The starting design was an 87-residue minibinder that sat against a SUKH-3 immunity protein from Corynebacterium, mainly through its third and fourth helices.

Target sequence: MEKPNRISSDFYQLLLRSGWYPERKVAKEDLSNDLETFPDEVTDFLREIWGLHVVRETISPLSGLSDAPSYFTSVFEFGEPSSQLWHDPEWENPLDQPLRMFGNQDQRQLLIDHSGRIFIIPDNGDVYFVGGQFYEGLYNLIYGFGARYIVYEDGEFWEEK

Starting binder sequence: GDERLQELIARFVAMAADADSDEDEALELMREIIDEMPPDMTAMDLVDRLEDQAADLPDDERYRAMKTAVGHRNRLTVESQNRARRQ

Co-folded model of the target and the binder:
């Protein structure tokens, strides 16, 4: 089998290029302490991606009309942040369950809850749901396809448009 | 069956790639796709089919189609989650 069912063909190649492989699973003790106590399904997922840096280069939508394409590069780091971040997920958390950081993209925090749903906190401090759990959520995050959903105090998600 | 699912996917990609398409019509088509999916088909299996269907489109149309597809599926997921929470 070329790829697991929970990962698209294109996404599978990106993950492989980043050092991921189907049976990859770092030691549970390698996770941050506040993530180590999450449900097994969530920690198993995190152990598959922990320590990876996913680099995605995207041709700008406008560069299809020029001789010299423009590139947009995104770097997603899974693990302890490499730089100081401005927001405390615990203080910003509008959910009725724990929400903890598992990585960053520059100053944007990448967060996960006990259900494995993926969120971000960008510079403005609001919590956004990226639309999905585990690899689906990761796909939406990395590819930037999902609509952003602001998480309000009642725990309901509302589309920011 | 699978033939109907593939027909729905092809219609969705064509509609979603068009910047002038009716957003509500595309959303309803995504709802039909989700209803037609067999129980063992995952969200990422659907993404794989959408990627294959959109593969030959120009880059901007392919991007628009995939963004619309993921966005509409996410919207339907969020609607379901919000409804369940209220009950």
């Amino acid at each position: 089998m070329e790829k697991p069912n929970r990962i698209s063909s294109d996404f599978y190649q990106l993950l492989l290029r980043s050092g991921w492989y189907p049976e990859r699973k770092v030691a549970k003790e390698d996770l941050s302490n506040d993530l180590e106590t999450f449900p097994d399904e969530v920690t198993d997922f995190l152990r598959e991606i922990w320590g990876l840096h996913v680099v995605r280069e995207t041709i700008s939508p406008l560069s299809g009309l020029s001789d010299a394409p423009s590139y947009f590069t995104s770097v997603f780091e899974f693990g302890e942040p490499s730089s100081q971040l401005w927001h405390d997920p615990e203080w910003e958390n509008p959910l009725d369950q724990p929400l903890r950081m598992f990585g960053n993209q520059d100053q944007r925090q990448l967060l996960i809850d006990h259900s494995g749903r993926i969120f971000i906190i960008p510079d403005n401090g609001d919590v956004y749901f990226v639309g999905g759990q585990f690899y689906e959520g990761l796909y939406n995050l990395i590819y930037g396809f999902g609509a952003r959903y602001i998480v309000y105090e009642d725990g309901e998600f509302w589309e920011e448009k | 069956g699978d033939e109907r699912l593939q027909e729905l996917i092809a219609r969705f990609v064509a509609m979603a790639a068009d910047a002038d398409s009716d957003e509500d019509e595309a959303l309803e088509l995504m709802r039909e796709i989700i209803d037609e999916m067999p129980p063992d088909m995952t969200a990422m299996d659907l993404v794989d089919r959408l990627e294959d269907q959109a593969a030959d489109l120009p880059d901007d149309e392919r991007y628009r189609a995939m963004k619309t597809a993921v966005g509409h599926r996410n919207r339907l997921t969020v609607e379901s989650q919000n409804r369940a929470r209220r009950q």

Helix 3 lay against the target's Phe11, Glu136 and Tyr139. Helix 4 ran from the target's Phe145 loop, across Phe129, Tyr149 and Phe157, to an acidic patch around Asp96 and Glu156. All structures and binding effects here are model predictions, and experiments might show otherwise. Each mutant was compared with the baseline, the best design up to that point.

## Mutant 1: Glu51→Asp

The binder's Glu51, on helix 3, hydrogen-bonded to the target's Tyr139. Benchmarked against the baseline, the Asp variant ranked lower for predicted binding. Asp51 held no lasting contact, probably because it is a methylene too short to reach the tyrosine.

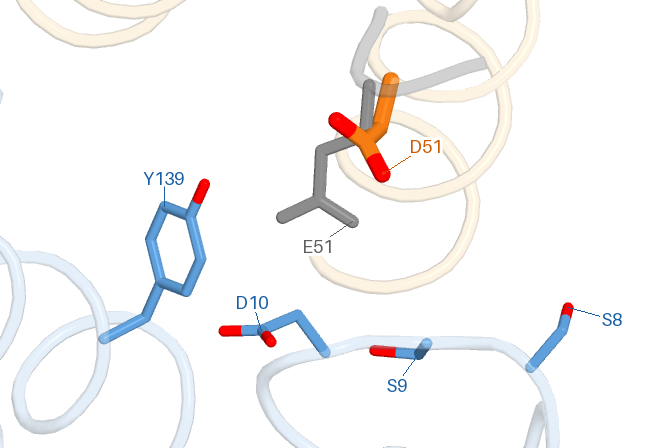
Glu51→Asp near the target's Ser9 and Tyr139, with the old side chain gray, the new one orange and target residues blue. Only one of the repeated predictions is pictured each time, with dashes for its possible hydrogen bonds; the text goes by what most predictions agree on, which may be fewer bonds.

## Mutant 2: Asn74→Asp

On helix 4, Asn74 hydrogen-bonded to the target's Asn140 and Val130 backbone. The binder bearing Asp was predicted to stick less well than the baseline. Asp74 kept the Asn140 bond and touched Gly131 and Tyr149, but lost Val130. A carboxylate cannot donate a hydrogen bond as an amide can, which may explain the loss.

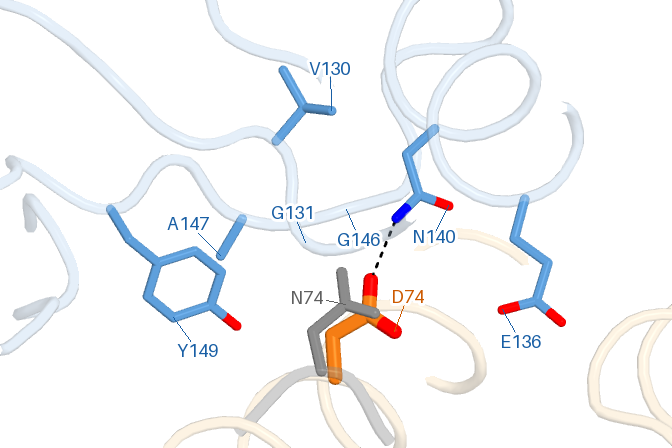
Asn74→Asp with the target's Val130, Gly131, Asn140 and Tyr149.

## Mutant 3: Arg73→Ile

The binder's Arg73, on helix 4, formed a salt bridge with the target's Glu136. The Ile form performed far worse than the baseline in the model, which could not place it reliably. A short, uncharged side chain presumably left Glu136 without an important partner.

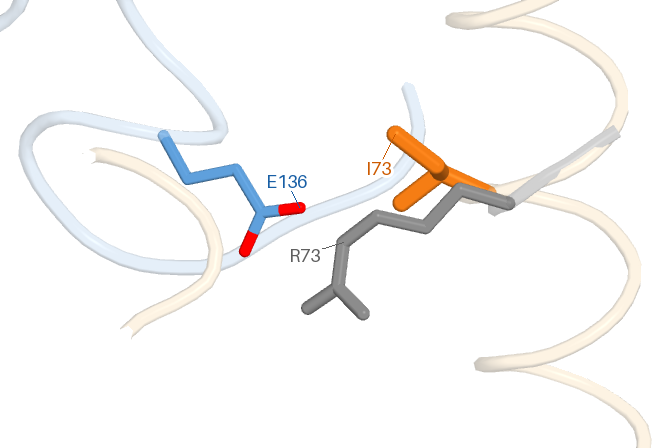
Arg73→Ile, laid onto the baseline pose, beside the target's Glu136.

## Mutant 4: Arg73→Lys, Asn74→His, Arg86→Phe

Arg73 and Arg86, both on helix 4, paired with the target's Glu136 and Glu156 respectively, while Asn74 bonded to Val130 and Asn140. Together these substitutions were expected to make binding weaker.

Lys73 kept its salt bridge. His74 lay against Phe129 and Tyr149 and bonded instead to the Gly131 and Ala147 backbone. Phe86 still touched Glu156 but offered it no charge, a plausible cost, though the combination prevented assigning blame.

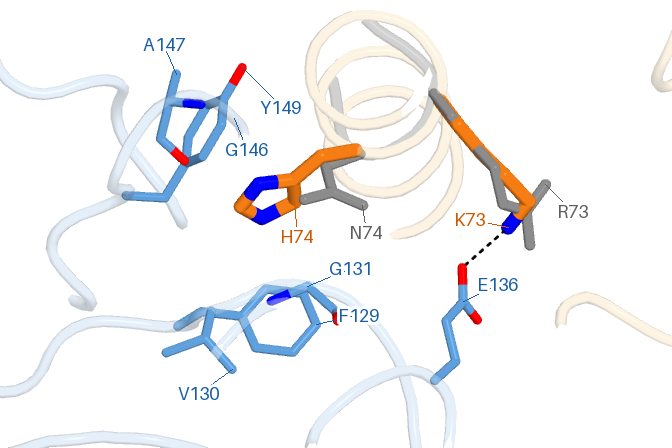
Asn74→His and Arg73→Lys with the target's Phe129, Gly131, Glu136, Ala147 and Tyr149.

## Mutant 5: Asn74→Arg

This substitution replaced the binder's amide link to the target's Val130 and Asn140. The binder ended up with far worse predicted binding and no dependable placement. Arginine may be too long for a site lined so closely by target backbone.

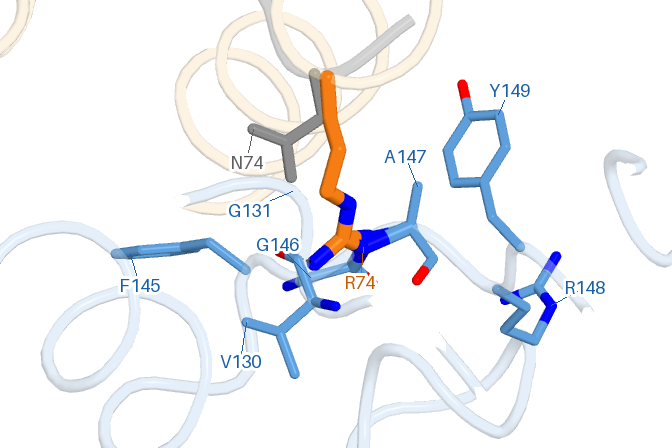
Asn74→Arg with the target's Val130, Gly131 and the stretch from Phe145 to Tyr149.

## Mutant 6: Val47→Ala, Glu51→Asp, Met66→Leu

Val47 and Glu51 on helix 3 both met the target's Tyr139, and Met66 on helix 4 rested against Phe145. This variant ranked far below the baseline for predicted binding, and its position was uncertain. Asp51 had already been unfavorable alone, and shrinking Val47 may have further loosened the hold on Tyr139. Leu66's share was unknown.

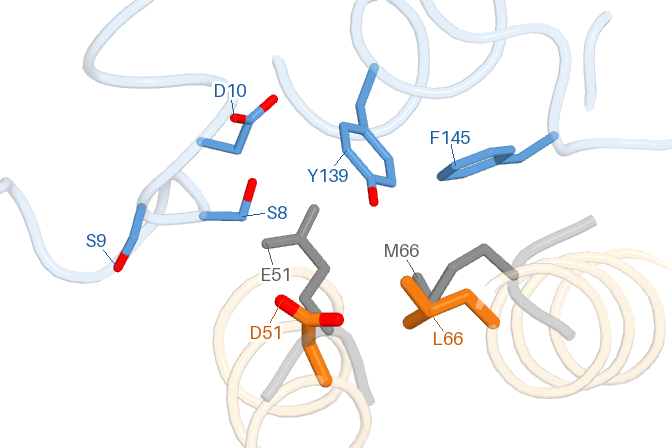
Glu51→Asp and Met66→Leu near the target's Tyr139 and Phe145.

## Mutant 7: Val47→Ile, Val70→Met, Arg73→Ile

Val47 touched the target's Tyr139, Val70 on helix 4 nestled among Tyr139, Asn140 and Phe145, and Arg73 paired with Glu136. The mutant was predicted to stick far less well than the baseline. No credible complex emerged. Ile73 alone had done the same, so this said little about enlarging either valine.

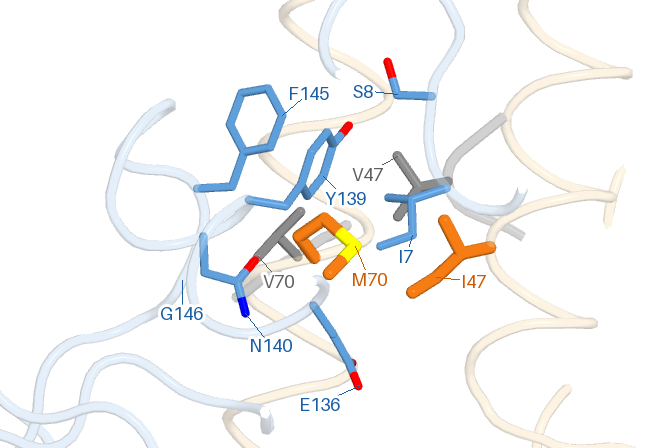
Val70→Met and Val47→Ile with the target's Tyr139, Asn140 and Phe145.

## Mutant 8: Thr42→Gln

Thr42, in the binder loop before helix 3, had no persistent contact with the target. The Gln form performed about on a par with the baseline in the model and was not kept. Gln42 only grazed the target's Arg6, apparently too peripheral a contact to matter.

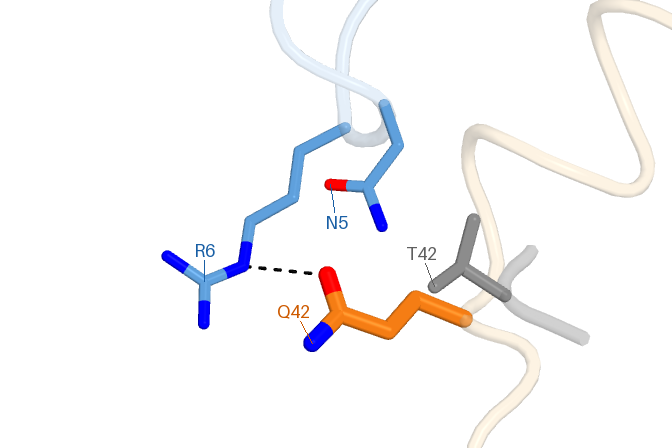
Thr42→Gln near the target's Asn5 and Arg6.

## Mutant 9: Lys67→Phe

The binder's Lys67, on helix 4, leaned against the target's Phe145. Adding Phe was predicted to make binding tighter, and this mutant became the baseline.

Phe67 covered both Phe145 and Gly146, and a ring probably offered this loop a broader nonpolar surface than lysine had. Elsewhere, the binder's Thr42, Asp48 and Glu51 gained packing with Glu2, Arg6 and Tyr139 respectively.

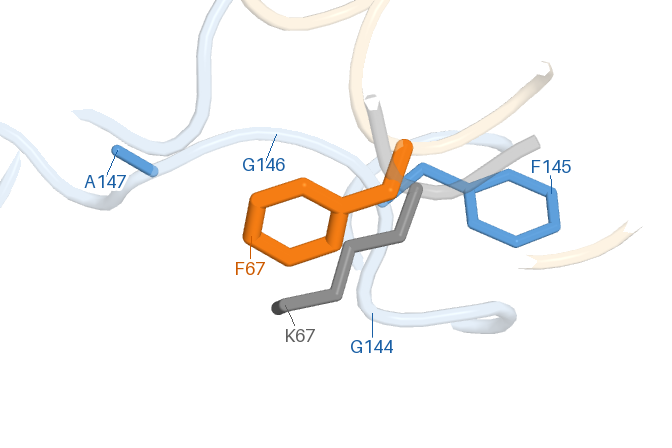
Lys67→Phe beside the target's Phe145 and Gly146.

## Mutant 10: Phe67→Asp, Arg73→Lys, Asn74→Gln

In this baseline, Phe67 covered the target's Phe145 and Gly146, Arg73 paired with Glu136, and Asn74 merely touched Gly131. The binder ended up with better predicted binding, and all three substitutions were carried forward.

Asp67 hydrogen-bonded to the Gly146 backbone, and Lys73 preserved the salt bridge. Gln74 bonded to the backbone of Val130 and Ala147 while fitting against Gly131, Gly146 and Tyr149. Polar groups able to reach the target's backbone seemed to suit this area, although no single substitution could be credited.

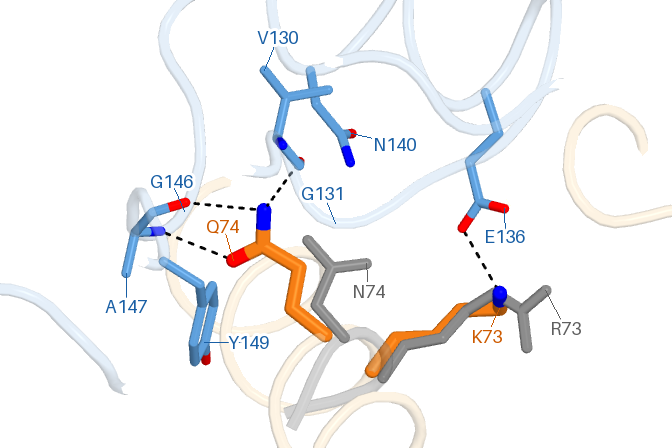
Asn74→Gln and Arg73→Lys with the target's Val130, Glu136, Ala147 and Tyr149.

## Mutant 11: Asp48→Trp, Asp52→Trp, Met66→Glu

On helix 3, Asp48 touched the target's Arg6 and bonded to it through the backbone, while Asp52 formed a salt bridge with it. Met66 rested against Phe145. This variant ranked far below the baseline for predicted binding.

Trp48 lay against Arg6 and Ser9, Trp52 found no stable partner, and Glu66 remained beside Phe145. The binder's Glu51 also shifted its hydrogen bond from Tyr139 to Ser9. Stripping the acids from Arg6 and putting a charge against an aromatic ring could both have contributed.

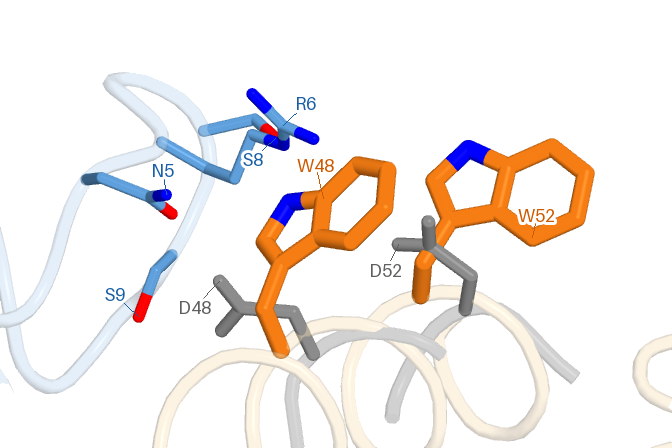
Asp48→Trp and Asp52→Trp near the target's Arg6 and Ser9.

## Mutant 12: Val47→Ile, Tyr63→Ile, Lys73→Met

Val47 met the target's Tyr139, Tyr63 on helix 4 met Phe145, and Lys73 paired with Glu136. The binder bearing these substitutions was expected to stick far less well than the baseline, and its docking was unresolved. Losing the charge at position 73 echoed the Ile73 result, though removing Tyr63's ring or enlarging Val47 may also have mattered.

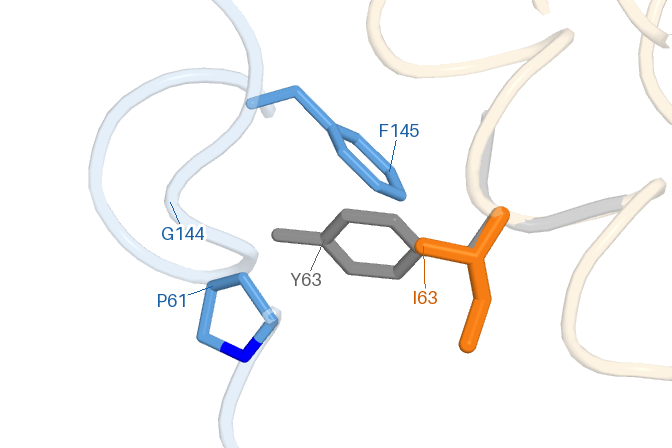
Tyr63→Ile, laid onto the baseline pose, near the target's Pro61, Gly144 and Phe145.

## Mutant 13: Met66→Gln, Asp67→Glu, Arg75→Tyr

Along helix 4, Met66 touched the target's Phe145, Asp67 bonded to the Gly146 backbone, and Arg75 formed a salt bridge with Glu159. This form performed far worse than the baseline in the model, with no trustworthy arrangement. A more polar neighbor for Phe145, a longer acid at Gly146 and a lost charge pair were all possible causes.

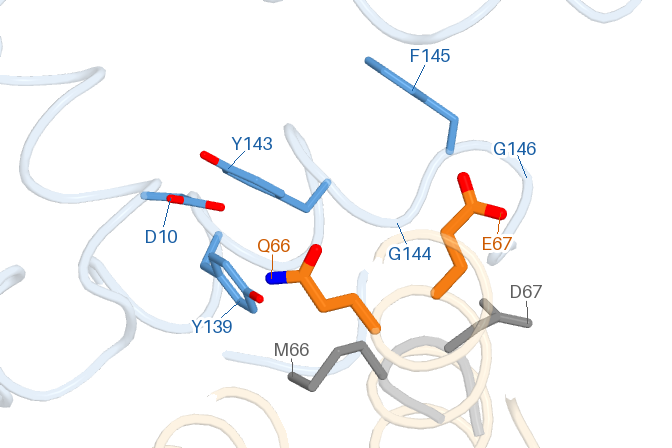
Asp67→Glu and Met66→Gln near the target's Phe145 and Gly146.

## Mutant 14: Asp67→Phe, Lys73→Asn, Arg75→Ile

Asp67 bonded to the target's Gly146, while Lys73 and Arg75 paired with Glu136 and Glu159. These substitutions were predicted to make binding far weaker, and the binder could not be positioned with any certainty. Phe67 had been favorable earlier, so the two lost positive charges were the likelier cause.

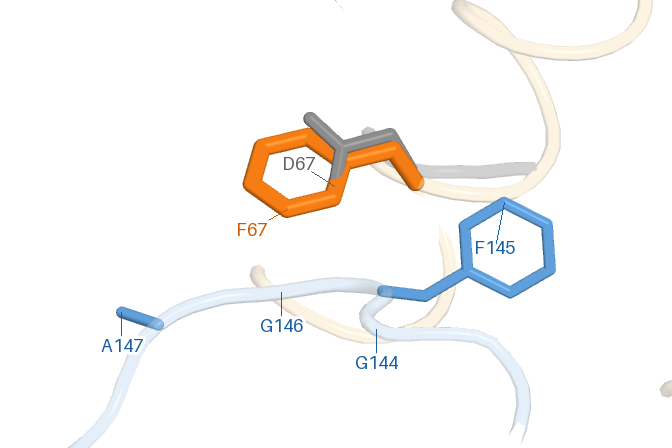
Asp67→Phe, laid onto the baseline pose, beside the target's Phe145 and Gly146.

## Mutant 15: Asn82→Tyr, Arg85→Ser, Arg86→His

At the end of helix 4, Asn82 bonded to the target's Phe157 backbone, Arg85 engaged Asp96 and the Asp154 backbone, and Arg86 paired with Glu156. The binder ended up with far worse predicted binding and no well-defined pose. Removing both arginines and the amide probably unfastened this end from the acidic patch, though their separate roles were untested.

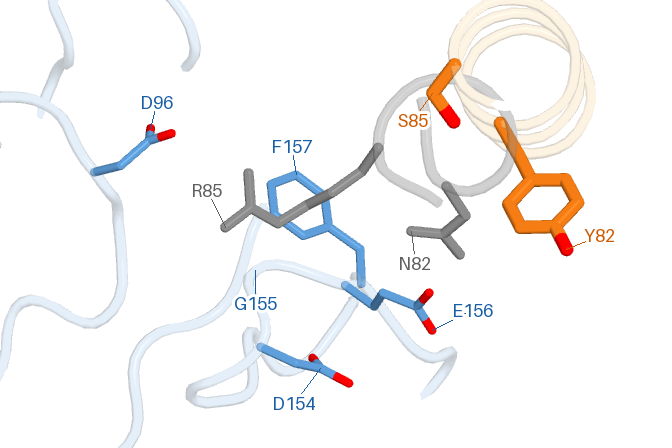
Arg85→Ser and Asn82→Tyr, laid onto the baseline pose, with the target's Asp96, Asp154, Glu156 and Phe157.

## The final design and what the target favors

The best design was mutant 10, which differed from the start by Lys67→Asp, Arg73→Lys and Asn74→Gln. Its predicted binding was far better than the starting design's, and its interface was modelled with confidence.

Final binder sequence: GDERLQELIARFVAMAADADSDEDEALELMREIIDEMPPDMTAMDLVDRLEDQAADLPDDERYRAMDTAVGHKQRLTVESQNRARRQ

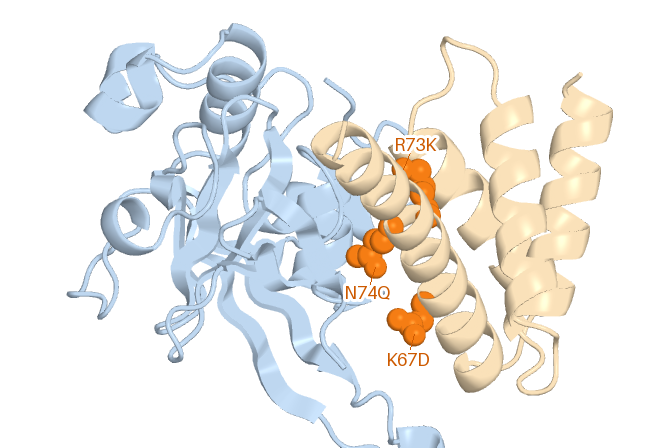
The final complex, with the target pale blue, the binder pale orange and the side chains that differ from the start as orange spheres.

The predictions favored a positive charge, Arg or Lys, at binder position 73, opposite the target's Glu136. Every mutant without it fared far worse. Position 74 appeared to suit a neutral amide that could reach the target's backbone, with Gln in the best design, and Asp and Arg were each unfavorable alone. Position 67 accepted either Phe against Phe145 or, alongside Lys73 and Gln74, Asp bonded to Gly146. Position 51 favored the reach of Glu toward Tyr139.

Support for the rest came from combined substitutions or from contacts alone. It suggested keeping nonpolar or aromatic binder side chains at 44, 47, 63, 66, 70 and 78 against the target's aromatic residues, acids at 48 and 52 near Arg6, Asn82 at the Phe157 backbone, and arginines at 75, 85 and 86 facing Glu159, Asp96 and Glu156. Above all, the predictions argued against trading the binder's charge pairs with the target for uncharged or bulky side chains.